The target is a DUF2147 domain-containing protein from Pseudomonadaceae. Its binding site is a surface of beta strands and neighbouring loops that mixes aromatic side chains with charged and polar ones. The binder is a helical miniprotein of 91 residues. All structures and outcomes here are computational predictions, and none comes from an assay.

Target sequence: MKKLICTILCLVAFTQAKAAEEVAFYVGQAHDEWAFKVTGKGRALAGKSLIYTRLDELQIVNNPKHSKTRYIESVEVAYAYINKDGVWDFKSVNSFHPVNKNVRPGEKLTIKDLEAGLDLGSKRARDYWVLVTLWLSKRETVHAHSRRDIFK

Starting binder sequence: MASLKEIRKIVEKLRKKVKDNPDISDEELAELLKDDLDELAELAKDDKSIRKQIKKAQKKSSVVTEAVHRIFIIVDLRGFTQEELAESAGR

Here is the predicted structure of the unmutated complex.
Amino acid sequence: MKKLICTILCLVAFTQAKAAEEVAFYVGQAHDEWAFKVTGKGRALAGKSLIYTRLDELQIVNNPKHSKTRYIESVEVAYAYINKDGVWDFKSVNSFHPVNKNVRPGEKLTIKDLEAGLDLGSKRARDYWVLVTLWLSKRETVHAHSRRDIFK
Amino acid sequence: MASLKEIRKIVEKLRKKVKDNPDISDEELAELLKDDLDELAELAKDDKSIRKQIKKAQKKSSVVTEAVHRIFIIVDLRGFTQEELAESAGR
């Protein structure tokens, strides 16, 4: 019964969200090198106070120039945006997804259906980017991002 | 006024120090990065976004990792032009 009610609520949200525009986006690395090549594609849907994002596919290739196996702990999906003062700000909600896998040199890891939301609160932000961060160790990251302003 | 190239050099130095020291405390990391953040603050004094994160990192060691990570993102995003982003997407 709870599953059926949740399914119905999700279907209603999708039909209402159909009136709001769903946009496609791609992510790629801003900073290339040594660790990974990261690319992906997804969709985002803006409601009045909540952005829902699904990263449909994320591809992670361990750079074969480095013959080292590398560990991926988690993937974070977040947002960057420019606030009303022209300053970049960052926000993420329920955005960490465990991976816990080693990736050998030249090996590809594909992760599907990563979901994230952003509660805008009162908003007035502009120029949204989706940010994707791989957490490799306690402090080592690799990141990718969408185009500037995914809702344009 | 510093070029983005000069700012990137300091940021890469920060990135390497963070990567090479995964097990130290937040207080030890803040101390390790102190001189580099001071240099970055001078080089990027006209950049409100970078300055905001530097101030956070210098004020409270418990947020130093988060603030520095955000600096890495800001610098990477500023380094992309529309041309670079279109070129990447066209592959």

In the starting model, the binder's fourth helix lies across the strands, meeting target Trp88, Phe90, Leu131, His143 and His145, among others. Its third helix reaches target Val87 and Trp88, while its first two helices and the loop between them gather around target Arg139. Each step mutates the binder and is compared with the parent sequence, meaning the best design up to that point.

The first step is p.Thr65Ser. Its predicted consequence is preserved binding. Binder Thr65, in helix 4, only grazes target Arg139, and serine makes similarly faint contact with target Lys138 and Arg139. The mutation keeps the hydroxyl and removes a methyl group that apparently contributes little. The parent sequence stays as it is.

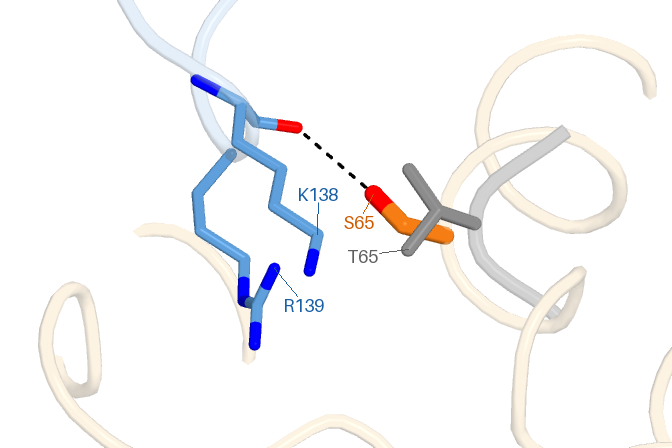
The p.Thr65Ser mutation beside target Lys138 and Arg139, with the old side chain in gray, the new one in orange and target residues in blue. Dashes in these pictures mark polar contacts in a single prediction; the discussion ignores those that don't recur across predictions.

Following p.Arg15Leu, predicted binding to the target is enhanced. Binder Arg15, in helix 1, brushes target His31, whereas leucine has no consistent contact with the target. The gains appear elsewhere: binder Phe72 settles against target Trp34 and His143, and binder Asn21 forms a backbone hydrogen bond with target Arg139, although binder His69 leaves target Thr133. The benefit is probably indirect, perhaps a small adjustment in how the helices sit. Leu15 enters the parent sequence.

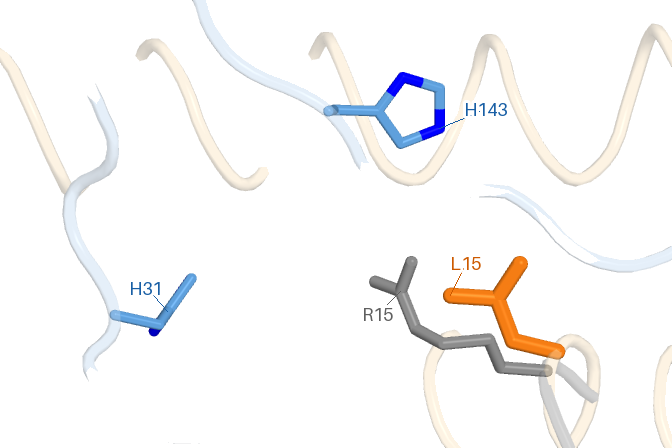
The p.Arg15Leu mutation, shown with target His31 and His143.

Binding after p.Ile73Val is predicted to be about the same. Binder Ile73, in helix 4, rests against target Phe90, Leu131 and His143, and valine reaches all of them too. Both side chains are nonpolar and branched at the beta carbon, so this largely hydrophobic patch seems to tolerate the loss of one carbon. Ile73 is retained.

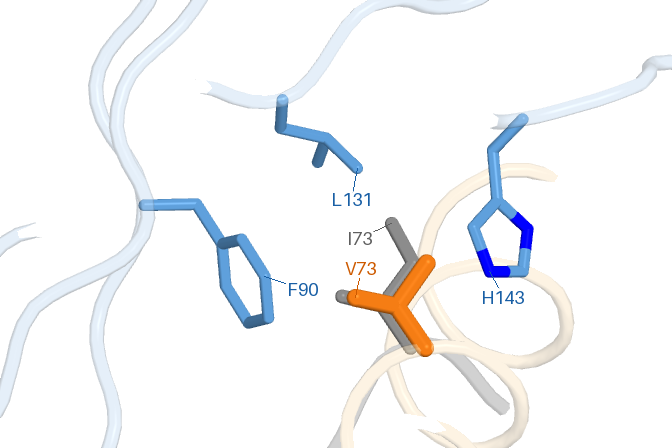
The p.Ile73Val mutation, shown with target Phe90, Leu131 and His143.

The computed consequence of p.Glu12Lys is weakened binding. In the current parent sequence, Glu12 of helix 1 has no lasting contact with the target. Lysine forms a salt bridge with target Glu33, but binder Phe72 loses its contact with target His143. An exposed ion pair often yields little, because both charges are already well solvated, and here it may not make up for the lost aromatic packing. The mutation is dropped.

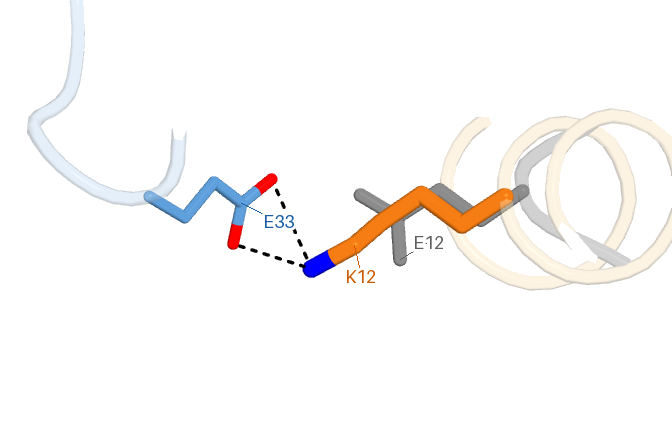
The p.Glu12Lys mutation, shown with target Glu33.

Following p.Arg70Asn, modelled binding is enhanced. Binder Arg70, in helix 4, lies against target Phe90, and asparagine keeps that contact with a shorter, uncharged side chain. Elsewhere, the salt bridge between binder Lys19 and target Glu140 disappears. The contacts do not account for the gain, though a compact polar group may be easier to accommodate beside the ring than a long charged one. Asn70 joins Leu15 in the parent sequence.

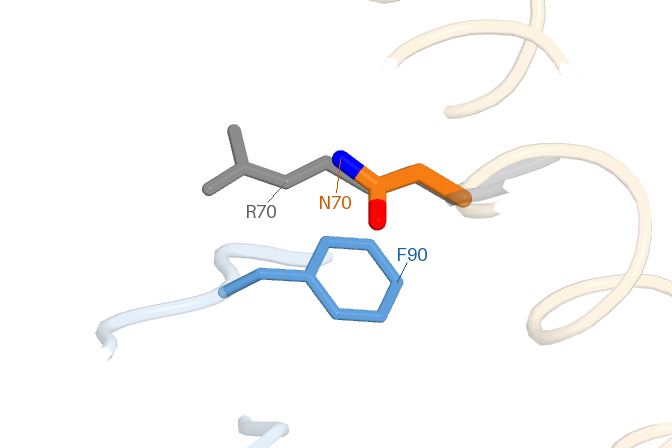
The p.Arg70Asn mutation, shown with target Phe90.

Binding after p.Lys48Arg is expected to be weaker. Binder Lys48, in helix 3, leans on target Val87. Arginine keeps both the charge and that contact, and adds a hydrogen bond to the backbone of target Asp85. With no contact lost, the decline has no evident structural cause, and the extra hydrogen bond does not translate into a better design. Lys48 stays.

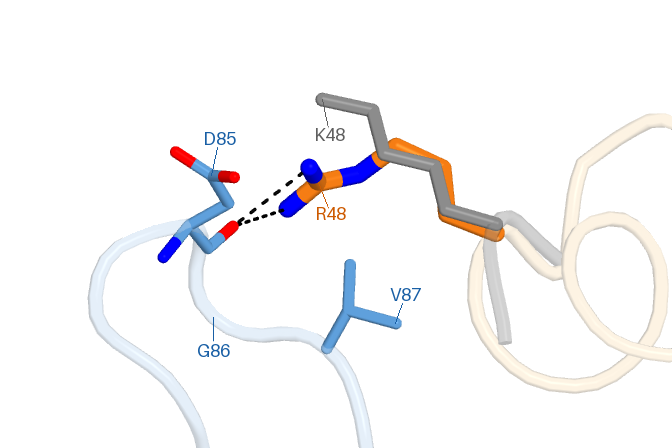
The p.Lys48Arg mutation, shown with target Asp85, Gly86 and Val87.

The next step combines p.Asp23Tyr, p.Ile24Gln, p.Leu77Arg and p.Phe80Asn. The predicted consequence is greatly weakened binding. The variant cannot be placed reliably on the target, so only the old contacts are informative. In the binder's loop, Asp23 skims target Arg139 and Ile24 hydrogen-bonds to it through the backbone. In helix 4, Leu77 nestles against target Trp88, Trp129 and His145, and Phe80 against target Trp129 and His145. Putting a charge and a small amide against this aromatic surface is a plausible cause, but no mutation is tested alone. None is kept.

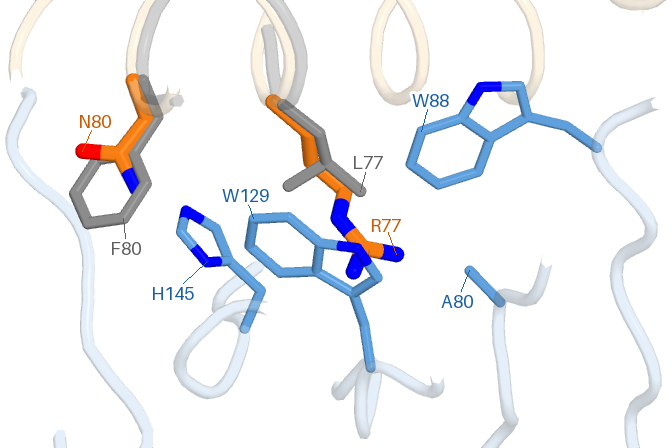
The p.Leu77Arg and p.Phe80Asn mutations, with the variant laid onto the earlier design's pose, beside target Ala80, Trp88, Trp129 and His145.

Following p.Arg8Gly, p.Lys19Pro, p.Asn21Gln and p.Ile74Tyr together, predicted binding is sharply reduced. Again, no dependable arrangement of the complex emerges. In the parent sequence, Arg8 and Lys19 of helix 1 lie near target His31 and against target Glu140, respectively. Asn21 in the loop has its backbone hydrogen bond with target Arg139, and Ile74 in helix 4 fits against target Trp88 and Phe90. Glycine and proline could destabilize the first helix, and tyrosine could crowd the target's rings, but these effects cannot be separated. The whole set is discarded.

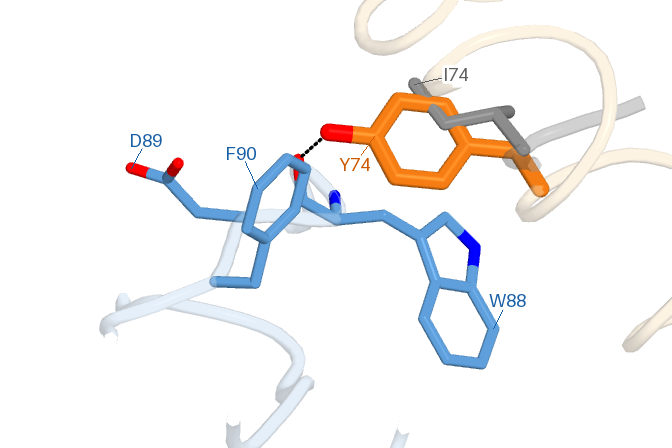
The p.Ile74Tyr mutation, shown with target Trp88, Asp89 and Phe90.

Binding after p.Ile74Leu is computed to be much weaker. Binder Ile74 touches both target Trp88 and Phe90, while leucine keeps only Phe90, and the binder shifts on the target. The two side chains are isomers of similar hydrophobicity that differ in where they branch. This suggests that the position depends on a close match of shape, which would also fit the failure of the variant carrying tyrosine. Ile74 remains.

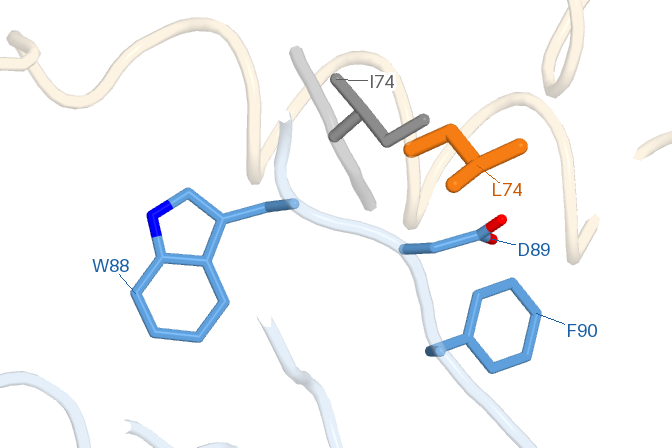
The p.Ile74Leu mutation, shown with target Trp88, Asp89 and Phe90.

Next come p.Lys19Gln, p.Ile24Asn, p.Gln53Tyr and p.Ile73Thr in one step. Their modelled consequence is greatly weakened binding. Binder Gln19 still meets target Glu140, Asn24 keeps the backbone bond with target Arg139, and Tyr53 in helix 3 lies against target Phe90, which glutamine scarcely reached. Binder Thr73 holds target Phe90 and Leu131 but loses His143. Binder Asp76 also leaves target His143, hydrogen-bonding to His145 instead, and binder Leu29 comes away from target Arg139. Threonine is about the size of the tolerated valine, so its polarity may be at fault, although the other mutations could be responsible. The parent sequence is unchanged.

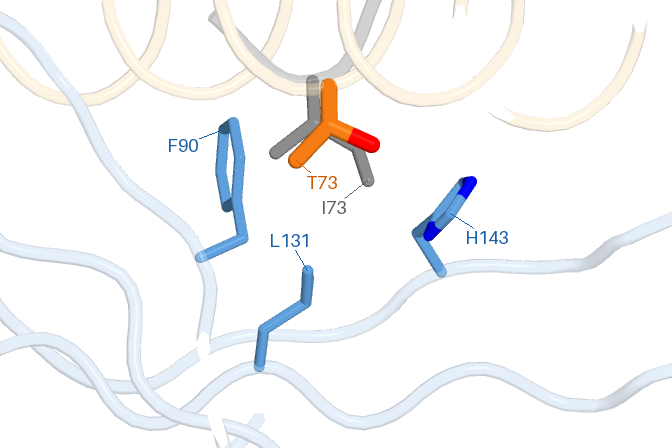
The p.Ile73Thr mutation, shown with target Phe90, Leu131 and His143.

Following p.Val18Ile, predicted binding is reduced. Either side chain at this helix 1 position rests on target Arg139. With isoleucine, binder Pro22 gains a backbone hydrogen bond with that arginine, while binder His69 loses its hydrogen bond to the arginine's backbone. The added carbon may nudge the closely surrounded target residue into a less favorable arrangement. Val18 is kept.

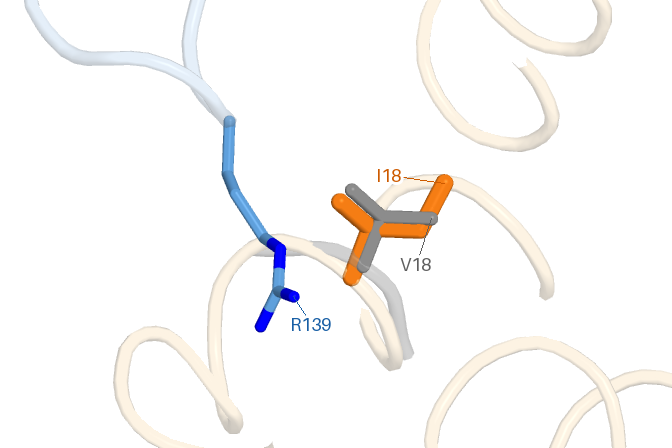
The p.Val18Ile mutation, shown with target Arg139.

Binding after p.Pro22Gln is predicted to be essentially the same. Pro22, in the binder's loop, makes only glancing contact with target Lys138 and Arg139. Glutamine hydrogen-bonds to target Ser137 and lies against Arg139, while binder Asp76 loses its packing with target His143. The gains and the loss may simply cancel, and the mutation is not carried forward.

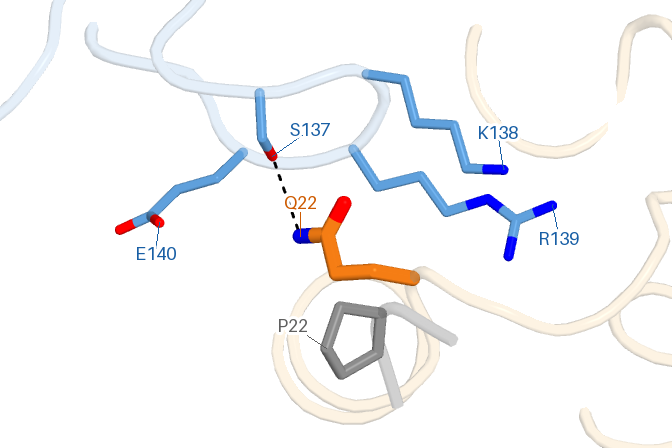
The p.Pro22Gln mutation, shown with target Ser137, Lys138, Arg139 and Glu140.

The computed consequence of p.Asn70Leu is greatly weakened binding. Leucine contacts target Phe90 just as asparagine does, but further along helix 4, binder Phe80 loses target His145. A nonpolar side chain might seem the natural partner for phenylalanine, yet both asparagine and arginine fare better here. Leucine may disturb the seating of the helix, though the contacts hardly explain so large a drop. Asn70 stays.

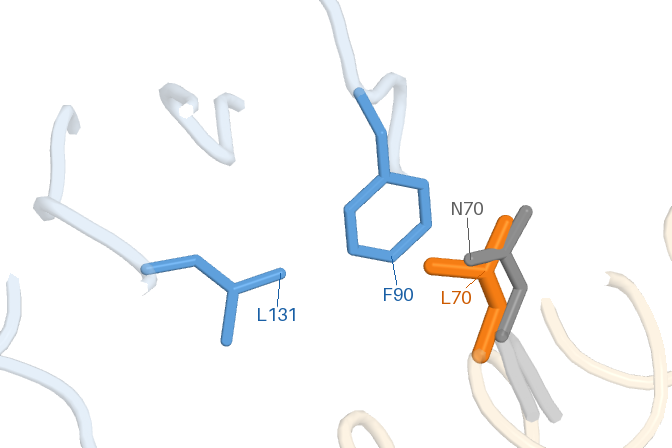
The p.Asn70Leu mutation, shown with target Phe90 and Leu131.

Following p.Thr65Glu, expected binding is reduced. Binder Thr65 by now rests against target Arg139, and glutamate adds a salt bridge to that contact. However, binder Leu29 loses target Arg139, and binder His69 loses both its bond to that residue's backbone and its contact with target Thr141. Binder Arg8 and Phe72 gain contact with target His31, and binder Lys19 approaches the like charge of the target's Arg70. The new ion pair seems to come at the expense of the surrounding fit. The mutation is dropped.

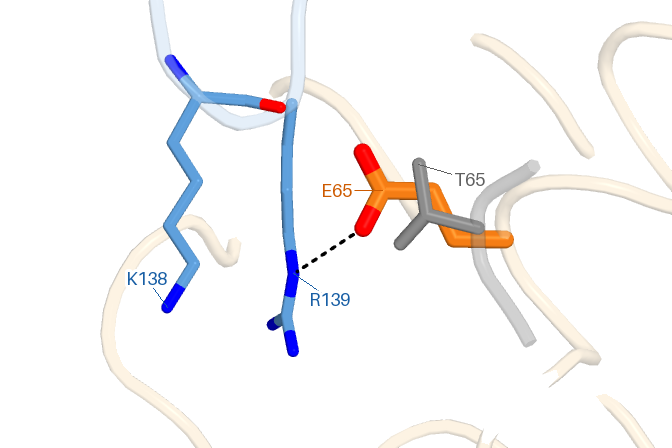
The p.Thr65Glu mutation, shown with target Lys138 and Arg139.

Binding after p.Asp23Ser is modelled as weaker. Both side chains at this loop position have only marginal contact with target Arg139, and binder Lys19 regains its salt bridge with target Glu140. These contacts leave the decline unexplained. Aspartate may help shape the loop or offer general attraction to the nearby positive charge. Asp23 is retained.

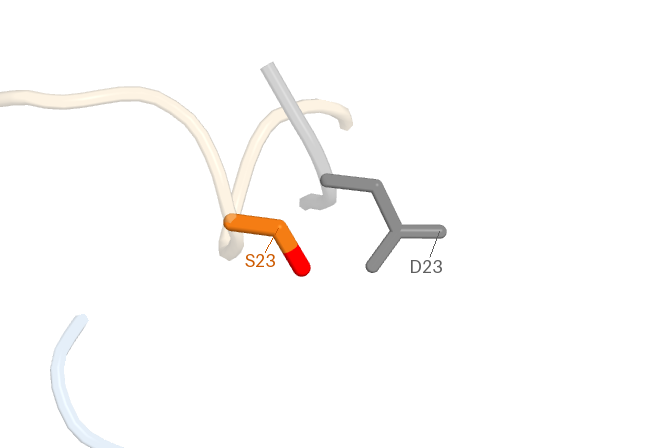
The p.Asp23Ser mutation, with no target residue close enough to be drawn.

The following step combines p.Leu14Ile, p.Ile24Val, p.Thr65Phe and p.Arg78Glu. The predicted consequence is strengthened binding. Binder position 14, in helix 1, stays clear of the target, and Val24 preserves the backbone bond with target Arg139. Where Thr65 met only that arginine, Phe65 spreads over target Trp135, Lys138, Arg139 and Thr141. In helix 4, Glu78 lies against target Trp88 and hydrogen-bonds to it, whereas arginine was barely in reach.

Elsewhere, binder His69 recovers target Thr133, and Lys19 pairs with target Glu140 while nearing the target's Arg70. Hydrogen bonds from binder Asn21 and His69 to target Arg139, and from binder Asp76 to target His31, are lost. A broad ring at position 65 and an acceptor for the tryptophan's NH group at position 78 are both plausible contributors, but neither is isolated. All four mutations enter the parent sequence.

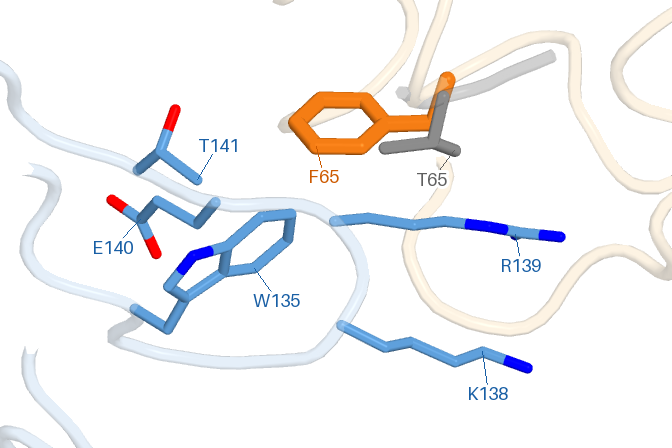
The p.Thr65Phe mutation, shown with target Trp135, Lys138, Arg139, Glu140 and Thr141.

Following p.Leu29Trp, p.Ser49Leu, p.Asn70Met and p.Asp76Asn together, predicted binding is severely reduced. The model finds no trustworthy placement for this variant. In the parent sequence, Leu29 of helix 2 sits against target Arg139, and Ser49 of helix 3 touches target Trp88 and hydrogen-bonds to its backbone. Binder Asn70 meets target Phe90, and Asp76 hydrogen-bonds to target His143. Leucine cannot make serine's side-chain bond, tryptophan may crowd the arginine, and methionine again makes position 70 nonpolar, but the blame cannot be assigned. None of these is adopted.

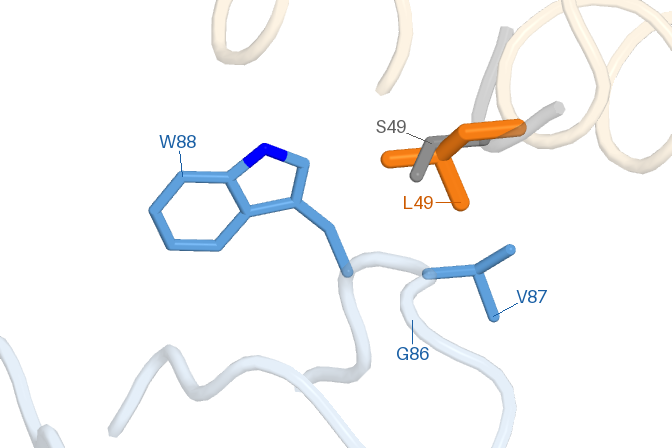
The p.Ser49Leu mutation, with the variant laid onto the earlier design's pose, beside target Gly86, Val87 and Trp88.

The best design overall carries p.Leu14Ile, p.Arg15Leu, p.Ile24Val, p.Thr65Phe, p.Arg70Asn and p.Arg78Glu. It is predicted to bind far better than the starting design, and its interface is modelled with confidence.

Final binder sequence: MASLKEIRKIVEKILKKVKDNPDVSDEELAELLKDDLDELAELAKDDKSIRKQIKKAQKKSSVVFEAVHNIFIIVDLEGFTQEELAESAGR

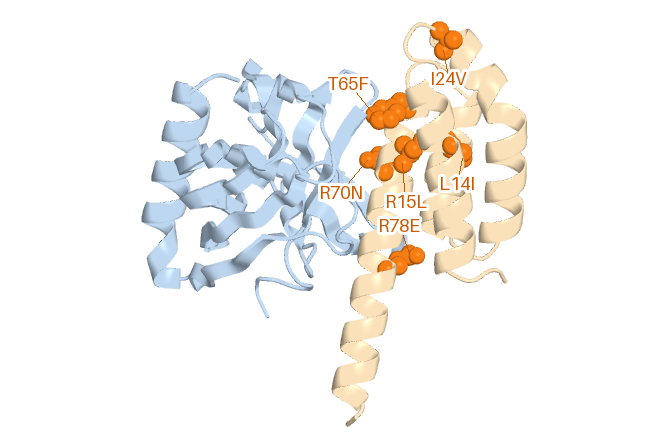
The whole final complex, with the target in pale blue, the binder in pale orange and the side chains that differ from the start as orange spheres.

The predictions favor a binder whose fourth helix fits closely along the target's aromatic strands. Position 74 is best as isoleucine, against target Trp88 and Phe90, and position 73 accepts isoleucine or valine against target Phe90, Leu131 and His143. Position 70 does best with the small, polar asparagine. Binder Phe72, Leu77 and Phe80 supply further nonpolar contact, while Ser49, His69 and Asp76 supply hydrogen bonds. Phe65 and Glu78 belong to the favored design, though their support comes only from a combined step.

Around target Arg139, the models favor keeping binder Val18, Leu29, the salt bridge from Asp26 and the backbone bond from position 24, with Asp23 nearby. Away from that cluster, they prefer leucine to arginine at position 15. They disfavor leucine at positions 70 and 74 and extra bulk at position 18, and give reason for caution with polar replacements at 73, 77 and 80. They also warn against valuing a new salt bridge or hydrogen bond for its own sake: binder Lys12, Arg48 and Glu65 each make one, and each lowers predicted binding.